Mutating a Nanobody Against the Chi Subunit of DNA Polymerase III

The target was HolC, the chi subunit of DNA polymerase III from Nitrosococcus oceani. Its site comprised a helical face bearing acidic side chains and a tryptophan, the loop that follows, and a nearby pair of glutamates.

Target sequence: MTKVDFYLLTSRQPQASKRFTCKLIEKVYRLGHQVYIQVEDQAQAQEMDDLLWTFRQGSFVPHALVNSEEATGTPVLIGYDGEPGGKLELLINLGAEVPAFFSRFQRVAEVIGPDETHRHAGRQRYRYYRDHGCSLETHELNF

Starting nanobody: DVQLVESGGGLVQPGGSLRLSCAASESISSIRRLAWYRQGPGEQRELVAVIVQSGGTNYADSVKGRFTISRDNAKNMVYLLMSNLRPEDTAVYYCNRPYRSPWGQGTQVTVSS

Backbone model:
């Protein structure tokens, strides 16, 4: 049974959701787990890839685009239009819709910004996971 | 495939400075990430600095504030300016794209009084 965590952010700062996502990725990586990040398109994938290199000095989390030659053996993978990779431990969904492969993962993280459009879309994805029998938890953060 | 050749290593006293150079065989203007690694005696190779295409940088805690990575796309060069050098900075230094093979020969830096 897939466990789903919703992280509700309050910061309206630009990039707050992506920066929180980077911190979550680093924490999970340091615990010895693999992460797959689903984004919407190639531009978002490249942006996330670059941010992981620069968001925190000394972070050096090994990561790659899922369809790149660097992907093999890399614990953090970013994708948008294909199949997931890695051990399927944590899916972080930054896309608009729940990926069809979500149930193959042990855990899913949803990162939801404070604006109503994002919150509304997040409630739709919450219902989707609930209707598919997932265990759900919501975390309201000062982030 | 881009070949990257390191140079500029040498023997330097503690507290000294050194600039390493990395010459690319092809244009680096489209290369999204370039990095310096080092490998000390009996140690595994470690990442010390990264520069992304947009100019953002990331440094290992052990070198932060002392090392500066830069890139010159017009000259197809990557640099590592090392200052306030310490004996523990003694290593072979390598230039590469992060997490890519193969590795060049590297350039030896020895910090000794």
């Amino acid at each position: 049974m897939t466990k789903v965590d919703f992280y509700l952010l309050t910061s309206r700062q630009p990039q707050a959701s992506k920066r929180f996502t980077c911190k979550l990725i680093e924490k999970v990586y340091r615990l010895g787990h693999q992460v797959y990040i689903q984004v919407e398109d190639q531009a978002q994938a490249q942006e996330m890839d670059d941010l992981l290199w620069t968001f925190r000095q000394g972070s050096f989390v090994p990561h790659a685009l899922v369809n790149s030659e660097e992907a093999t053996g890399t614990p953090v993978l970013i994708g948008y239009d294909g199949e997931p990779g890695g051990k399927l431990e944590l899916l972080i969904n930054l896309g608009a819709e729940v990926p069809a492969f979500f149930s193959r993962f042990q855990r899913v993280a949803e990162v939801i910004g404070p604006d109503e459009t994002h919150r509304h879309a997040g409630r739709q994805r919450y219902r989707y996971y609930r209707d598919h029998g997932c265990s759900l938890e919501t975390h309201e953060l000062n982030f | 495939d881009v070949q990257l050749v390191e140079s500029g290593g040498g023997l330097v006293q503690p507290g000294g400075s050194l600039r390493l150079s990395c010459a690319a065989s092809e244009s680096i203007s489209s290369i999204r990430r370039l990095a310096w690694y080092r490998q000390g005696p009996g140690e595994q190779r470690e990442l010390v600095a990264v520069i992304v295409q947009s100019g953002g940088t990331n440094y290992a805690d052990s070198v932060k504030g002392r090392f500066t990575i830069s890139r010159d796309n017009a000259k197809n060069m990557v640099y590592l300016l090392m200052s306030n050098l310490r004996p523990e900075d003694t290593a072979v230094y390598y230039c590469n794209r992060p997490y890519r093979s193969p590795w060049g020969q590297g350039t030896q830096v020895t910090v000794s009084s």

Residues are numbered sequentially along each chain, without an antibody numbering scheme. All structures and effects on binding described here were computed, and none was measured.

In the starting model, the binder's Arg32 and Arg33 (CDR1) faced the target's helix at Gln46, Asp49, Asp50 and Trp53. CDR2 ran alongside the target's loop from Arg56 to Phe60, while CDR3 reached from Trp53 to Glu69 and Glu70. Each round mutated the best design so far.

Round 1 introduced R33K/T57Y, which was predicted to be beneficial for binding. Lys33, like the arginine before it, formed a salt bridge with the target's Asp49 and lay against Trp53. Tyr57 in CDR2 kept threonine's backbone hydrogen bond to the target's Gln57. The binder's Val50 and Lys64 lost touch with the target's Phe60 and Gln57, respectively, so the contacts did not explain the gain. Both mutations were carried forward.

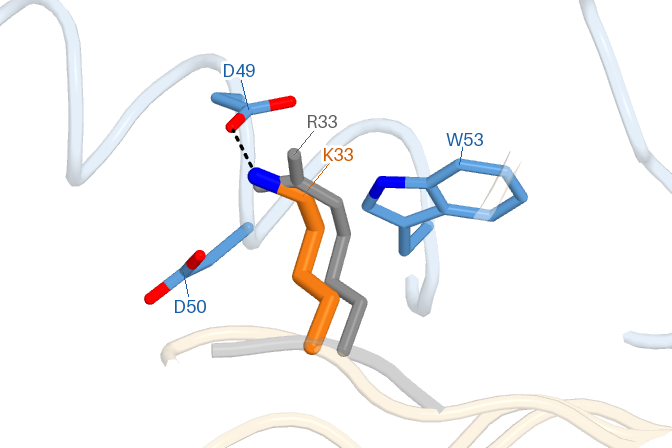
R33K beside the target's Asp49, Asp50 and Trp53, with the old side chain gray, the new one orange and target residues blue. The close-ups each come from a single predicted structure, whose polar contacts are dashed; the text goes by what most predictions agree on, which may be fewer bonds.

Round 2 tried G56S/Y57N in CDR2, and versus the best design so far it was predicted to bind worse. Ser56 pressed against the target's Thr54, which glycine had only grazed, and Asn57 retained the backbone bond to Gln57. Glycine permits backbone shapes that serine resists, which may have mattered, but the two mutations were not separated.

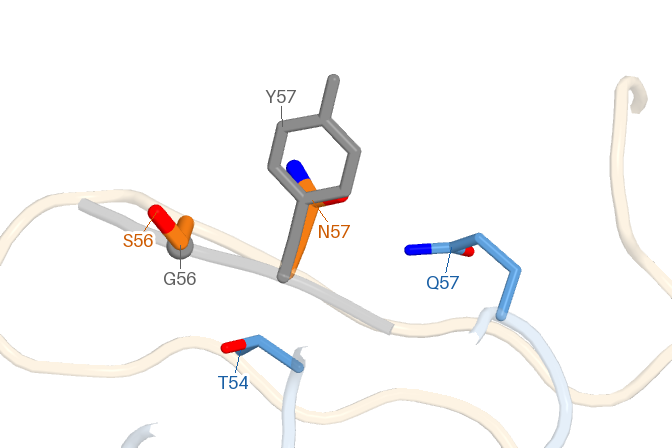
G56S/Y57N near the target's Thr54 and Gln57.

Round 3 made the reversion K33R, and the modelled complex was likely no different in tightness. Either side chain offered a positive charge to the target's Asp49 and a long stem to Trp53. The lysine therefore seemed unlikely to account for the first round's gain by itself, although it stayed in the design.

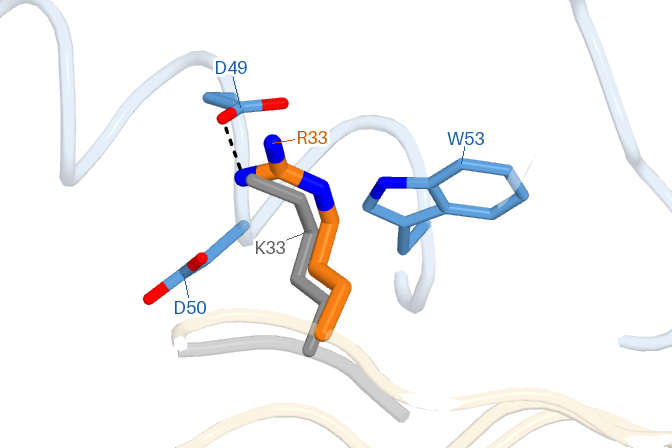
K33R with the target's Asp49, Asp50 and Trp53.

In round 4, N58D/R100G was predicted to be very harmful to binding. The binder's Asn58 had hydrogen-bonded to the target's backbone at Trp53, Arg56, Gly58 and Ser59, whereas aspartate kept only the bond to Gly58. An aspartate side chain cannot donate hydrogen bonds to backbone carbonyls as an amide can. The neighboring Tyr59 also lost its backbone bond to the target's Gly58, and Gly100 gave up the salt bridges to Glu69 and Glu70.

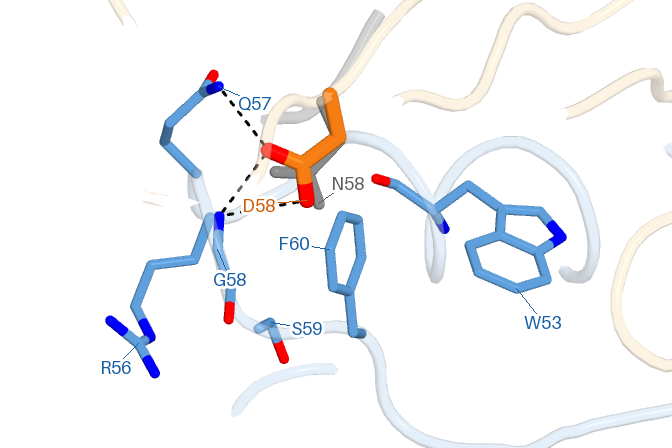
N58D beside the target's Trp53 and the loop from Arg56 to Phe60.

Round 5 tested N58Y/P98R, which was expected to bind far worse than the best design so far. No reliable bound arrangement emerged, so the new contacts could not be described. The mutations had replaced both the asparagine that bonded to the target's loop and the CDR3 proline that rested on Trp53, and either larger side chain might have crowded the interface.

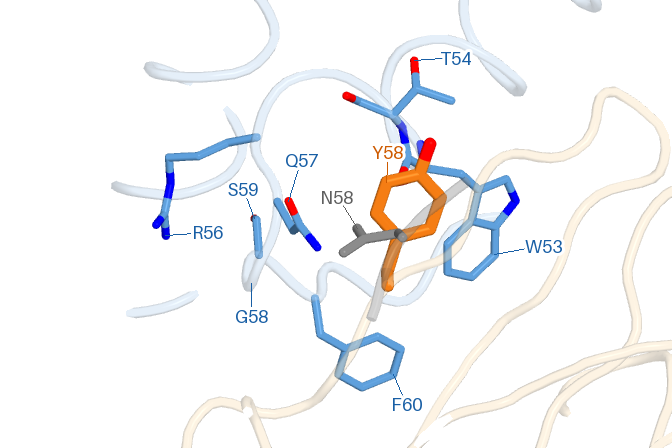
N58Y with the target's Trp53, Thr54 and Arg56 through Phe60.

With K33N/N58W/Y99Q in round 6, the modelled complex was likely much looser. Asn33 reduced the salt bridge with the target's Asp49 to a hydrogen bond and left Trp53. Trp58 lay against the target's Trp53, Ser59 and Phe60 but bonded only to the Ser59 backbone. Gln99 kept tyrosine's contact with Pro62 while losing Trp53 and a bond to the Phe60 backbone. The binder's Asp1 also approached the like-charged Glu69, so no single cause could be assigned.

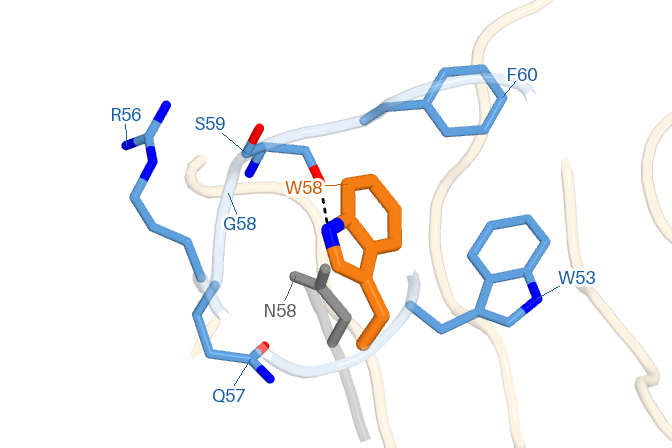
N58W against the target's Trp53, Ser59 and Phe60.

Round 7 introduced N58S alone, which was predicted to be inconsequential for binding. Serine preserved the hydrogen bonds to the target's backbone at Trp53 and Gly58, although it lost asparagine's other bonds and its contact with Gln57 and Phe60. A compact donor able to reach the Trp53 backbone, as aspartate and tryptophan had not, appeared sufficient. Asn58 was retained.

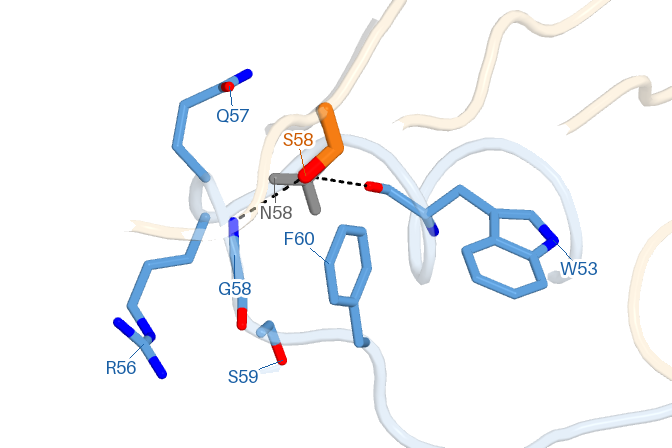
N58S near the target's Trp53, Gly58 and neighboring loop residues.

Round 8 combined Y57T/R100G, and the variant was predicted to bind about as well as the best design so far. Thr57 made the same backbone bond to the target's Gln57, while Gly100 again abandoned Glu69 and Glu70. Exposed salt bridges often contribute little because water competes for the charges. This result pointed to N58D as the likelier cause of the loss in round 4, and it left tyrosine's part in the first round's gain uncertain.

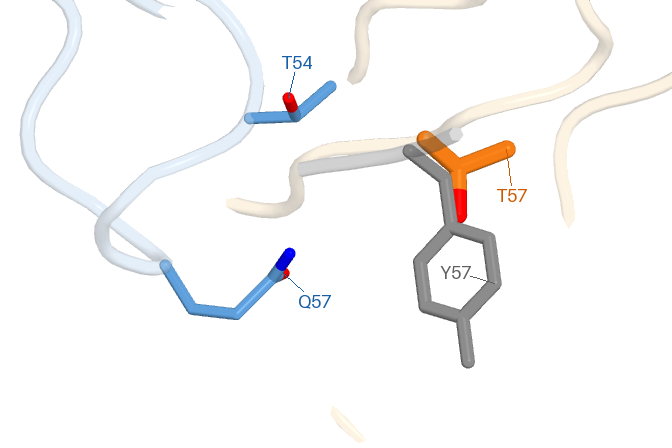
Y57T beside the target's Thr54 and Gln57.

The complex bearing Y57K/Y59W/Y99H, in round 9, was predicted to be about as tight as before. Lys57 lost the bond to the target's Gln57 and only brushed Thr54. Trp59 kept tyrosine's backbone bonds to Gln57 and Gly58 and added side-chain contact with Gln57, to which the binder's Asp61 also bonded. His99 still touched the target's Trp53 and Pro62 but traded the Phe60 bond for contact with Glu70. Gains and losses may have cancelled.

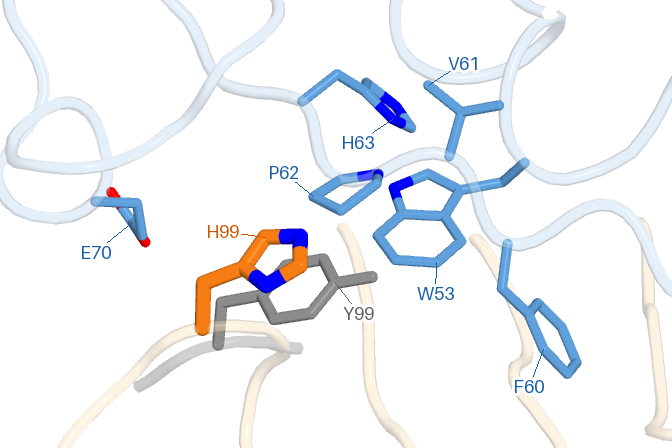
Y99H among the target's Trp53, Phe60, Pro62 and Glu70.

In round 10, R32Y/P98W was predicted to be severely detrimental to binding. The binder's Arg32 had rested against the target's Gln46 and paired with Asp50, and Pro98 had touched Trp53. With both replaced, the model gave no dependable placement of the binder. As in round 5, a large residue had taken the proline's place, suggesting limited room or a need for its rigidity.

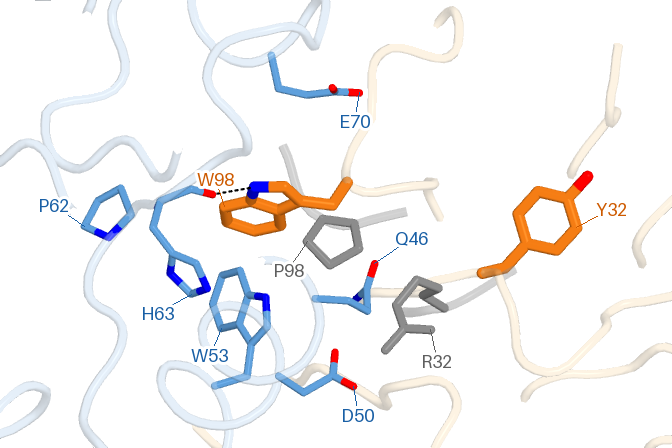
R32Y/P98W with the target's Gln46, Asp50, Trp53 and Pro62.

Round 11 tested R32Y by itself, and versus the best design so far it was expected to bind worse. Tyrosine maintained contact with the target's Gln46 but could not form the salt bridge with Asp50. A bulky neutral ring seemed a poor match for this acidic spot. The loss was smaller than in round 10, implying that P98W had added harm of its own.

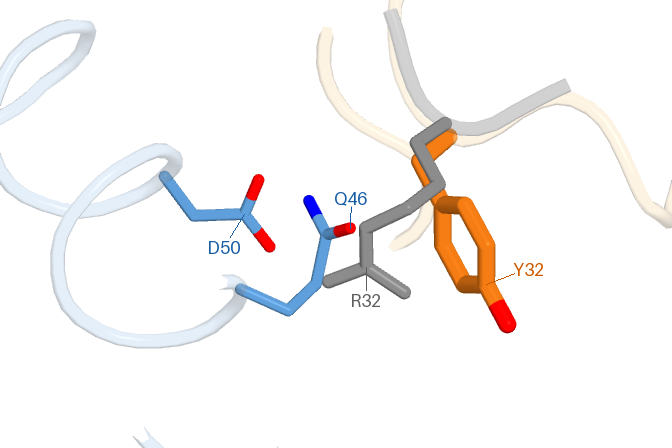
R32Y near the target's Gln46 and Asp50.

With R32G/Y57D/R100K in round 12, the modelled complex was likely no tighter or looser. Gly32 made no lasting contact, although the binder's Val52 gained one with the target's Asp50. Asp57 kept the backbone bond to Gln57, and Lys100 reproduced arginine's salt bridges with Glu69 and Glu70. The Arg32 salt bridge was thus dispensable in this combination, so its loss might not fully explain the cost of tyrosine.

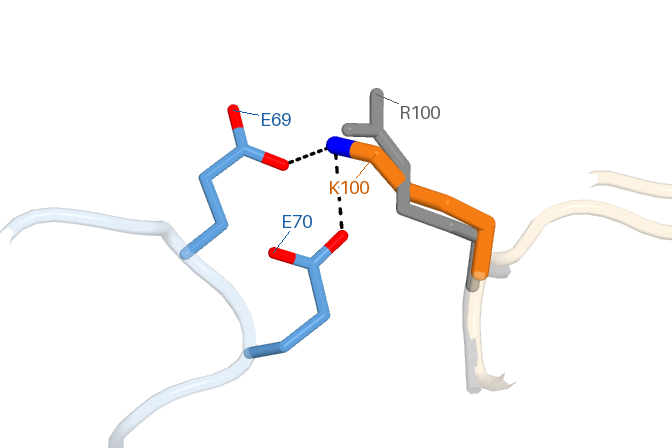
R100K facing the target's Glu69 and Glu70.

Round 13 introduced R32S/S54T/N58T, which was predicted to impair binding. Ser32 lost the target's Asp50 and scarcely reached Gln46, though the binder's Lys33 picked up a salt bridge with Asp50. Thr54 in CDR2, like the serine it replaced, only skimmed that aspartate. Thr58 nestled against the target's Trp53, Gln57 and Phe60 but bonded only to Gly58. The missing bond to the Trp53 backbone, which serine had preserved, was a plausible but unisolated cause.

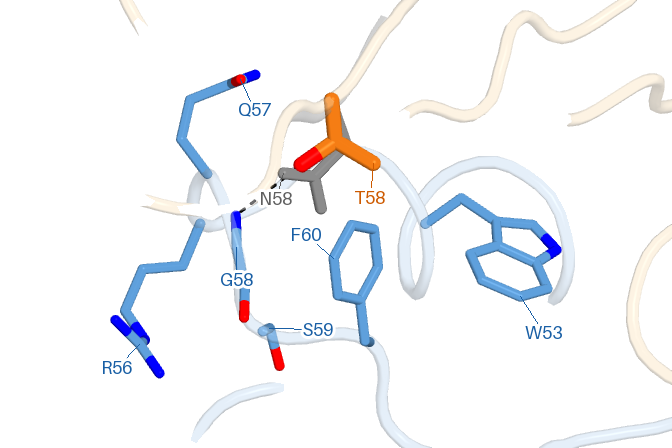
N58T with the target's Trp53, Gln57, Gly58 and Phe60.

In round 14, the Y57E variant was predicted to bind as well as the best design so far. Glutamate kept the hydrogen bond to the target's Gln57. Because that bond came from the binder's backbone, very different side chains could support it. This tolerance made G56S the stronger suspect in round 2.

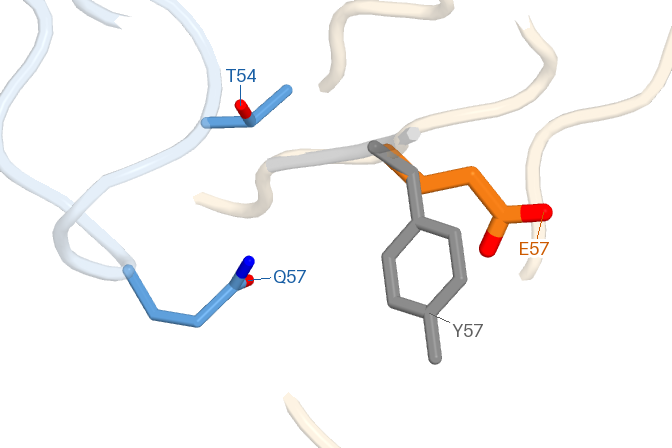
Y57E near the target's Thr54 and Gln57.

Round 15 tried V50P at the start of CDR2, and the modelled complex was likely looser. Proline touched the target's Phe60 as well as Trp53, where valine had touched only Trp53, so the contacts did not account for the loss. Proline lacks a backbone amide hydrogen and may have disturbed the binder's strand.

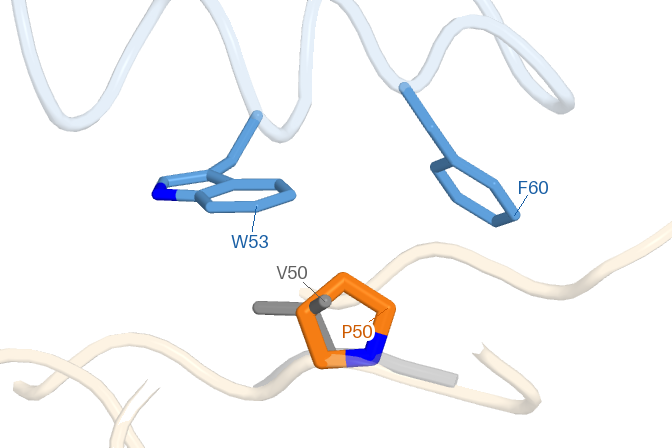
V50P against the target's Trp53 and Phe60.

In round 16, Y99L was predicted to be beneficial for binding. The CDR3 tyrosine had lain against the target's Trp53 and Pro62 and bonded to the Phe60 backbone. Leucine gave up all of these and settled against Glu70. A smaller nonpolar side chain may have fitted more easily, although the contacts alone did not explain the improvement. Leu99 was carried forward.

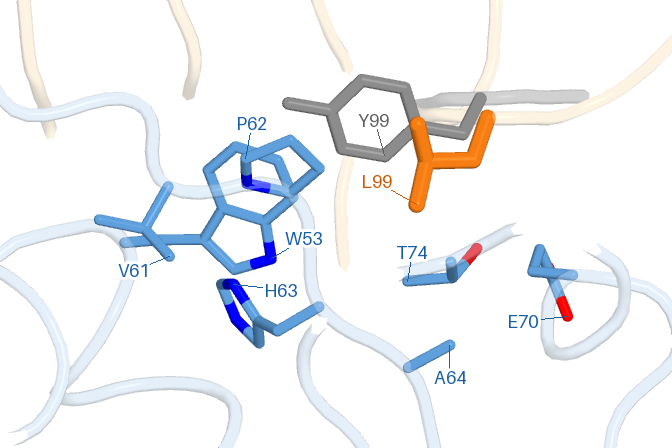
Y99L among the target's Trp53, Pro62, His63 and Glu70.

Round 17 combined K33R/V50L/V52I, and versus the best design so far it was predicted to bind better. Arg33 stayed against the target's Trp53 and paired with both Asp49 and Asp50, whereas lysine had paired only with Asp49. Leu50 kept Trp53 but not Phe60, while Ile52 kept Asp50 and Thr54 but not Trp53. The binder's Leu47 also left Trp53. The larger aliphatic residues may have improved the fit and helped position the arginine, but no individual mutation could be credited. All three were kept.

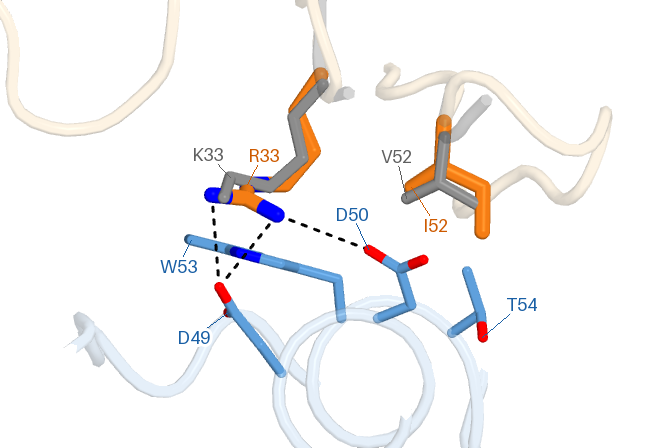
K33R/V52I with the target's Asp49, Asp50, Trp53 and Thr54.

This variant was the best overall. It differed from the start by V50L/V52I/T57Y/Y99L and was predicted to bind far better, with a confidently modelled interface.

Final nanobody: DVQLVESGGGLVQPGGSLRLSCAASESISSIRRLAWYRQGPGEQRELVALIIQSGGYNYADSVKGRFTISRDNAKNMVYLLMSNLRPEDTAVYYCNRPLRSPWGQGTQVTVSS

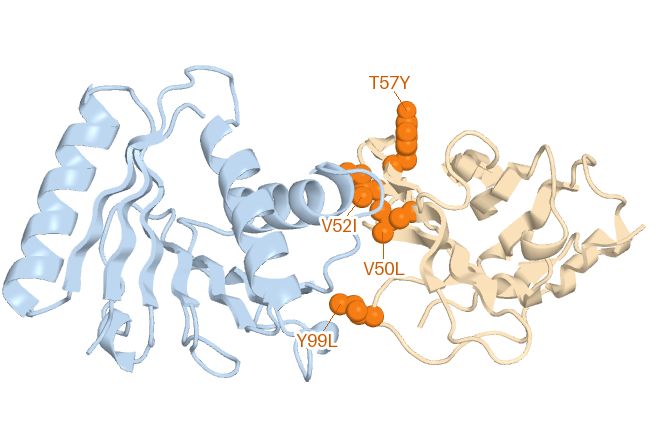
The whole final complex, with the target pale blue, the binder pale orange and the side chains that differ from the start as orange spheres.

Taken together, the predictions favored an interface built around the target's Trp53, the acids beside it and the backbone of the following loop. At binder position 58 they favored a compact hydrogen-bond donor, asparagine or serine, that reached the target's backbone at Trp53 and Gly58. At position 33 they favored arginine or lysine, pairing with Asp49 and lying against Trp53. The best design surrounded these with nonpolar residues, namely Leu50, Ile52, Pro98 and Leu99, and used Leu47 to cover the target's Phe60.

Binder positions 57 and 59 bonded through their backbones, and 57 accepted varied side chains. The salt bridges from Arg32 and Arg100 could each be spared in some combinations. The predictions argued against tyrosine at 32 and proline at 50. On the less direct evidence of combined mutations, they also disfavored serine at 56, large residues at 98, and acidic, aromatic or beta-branched side chains at 58.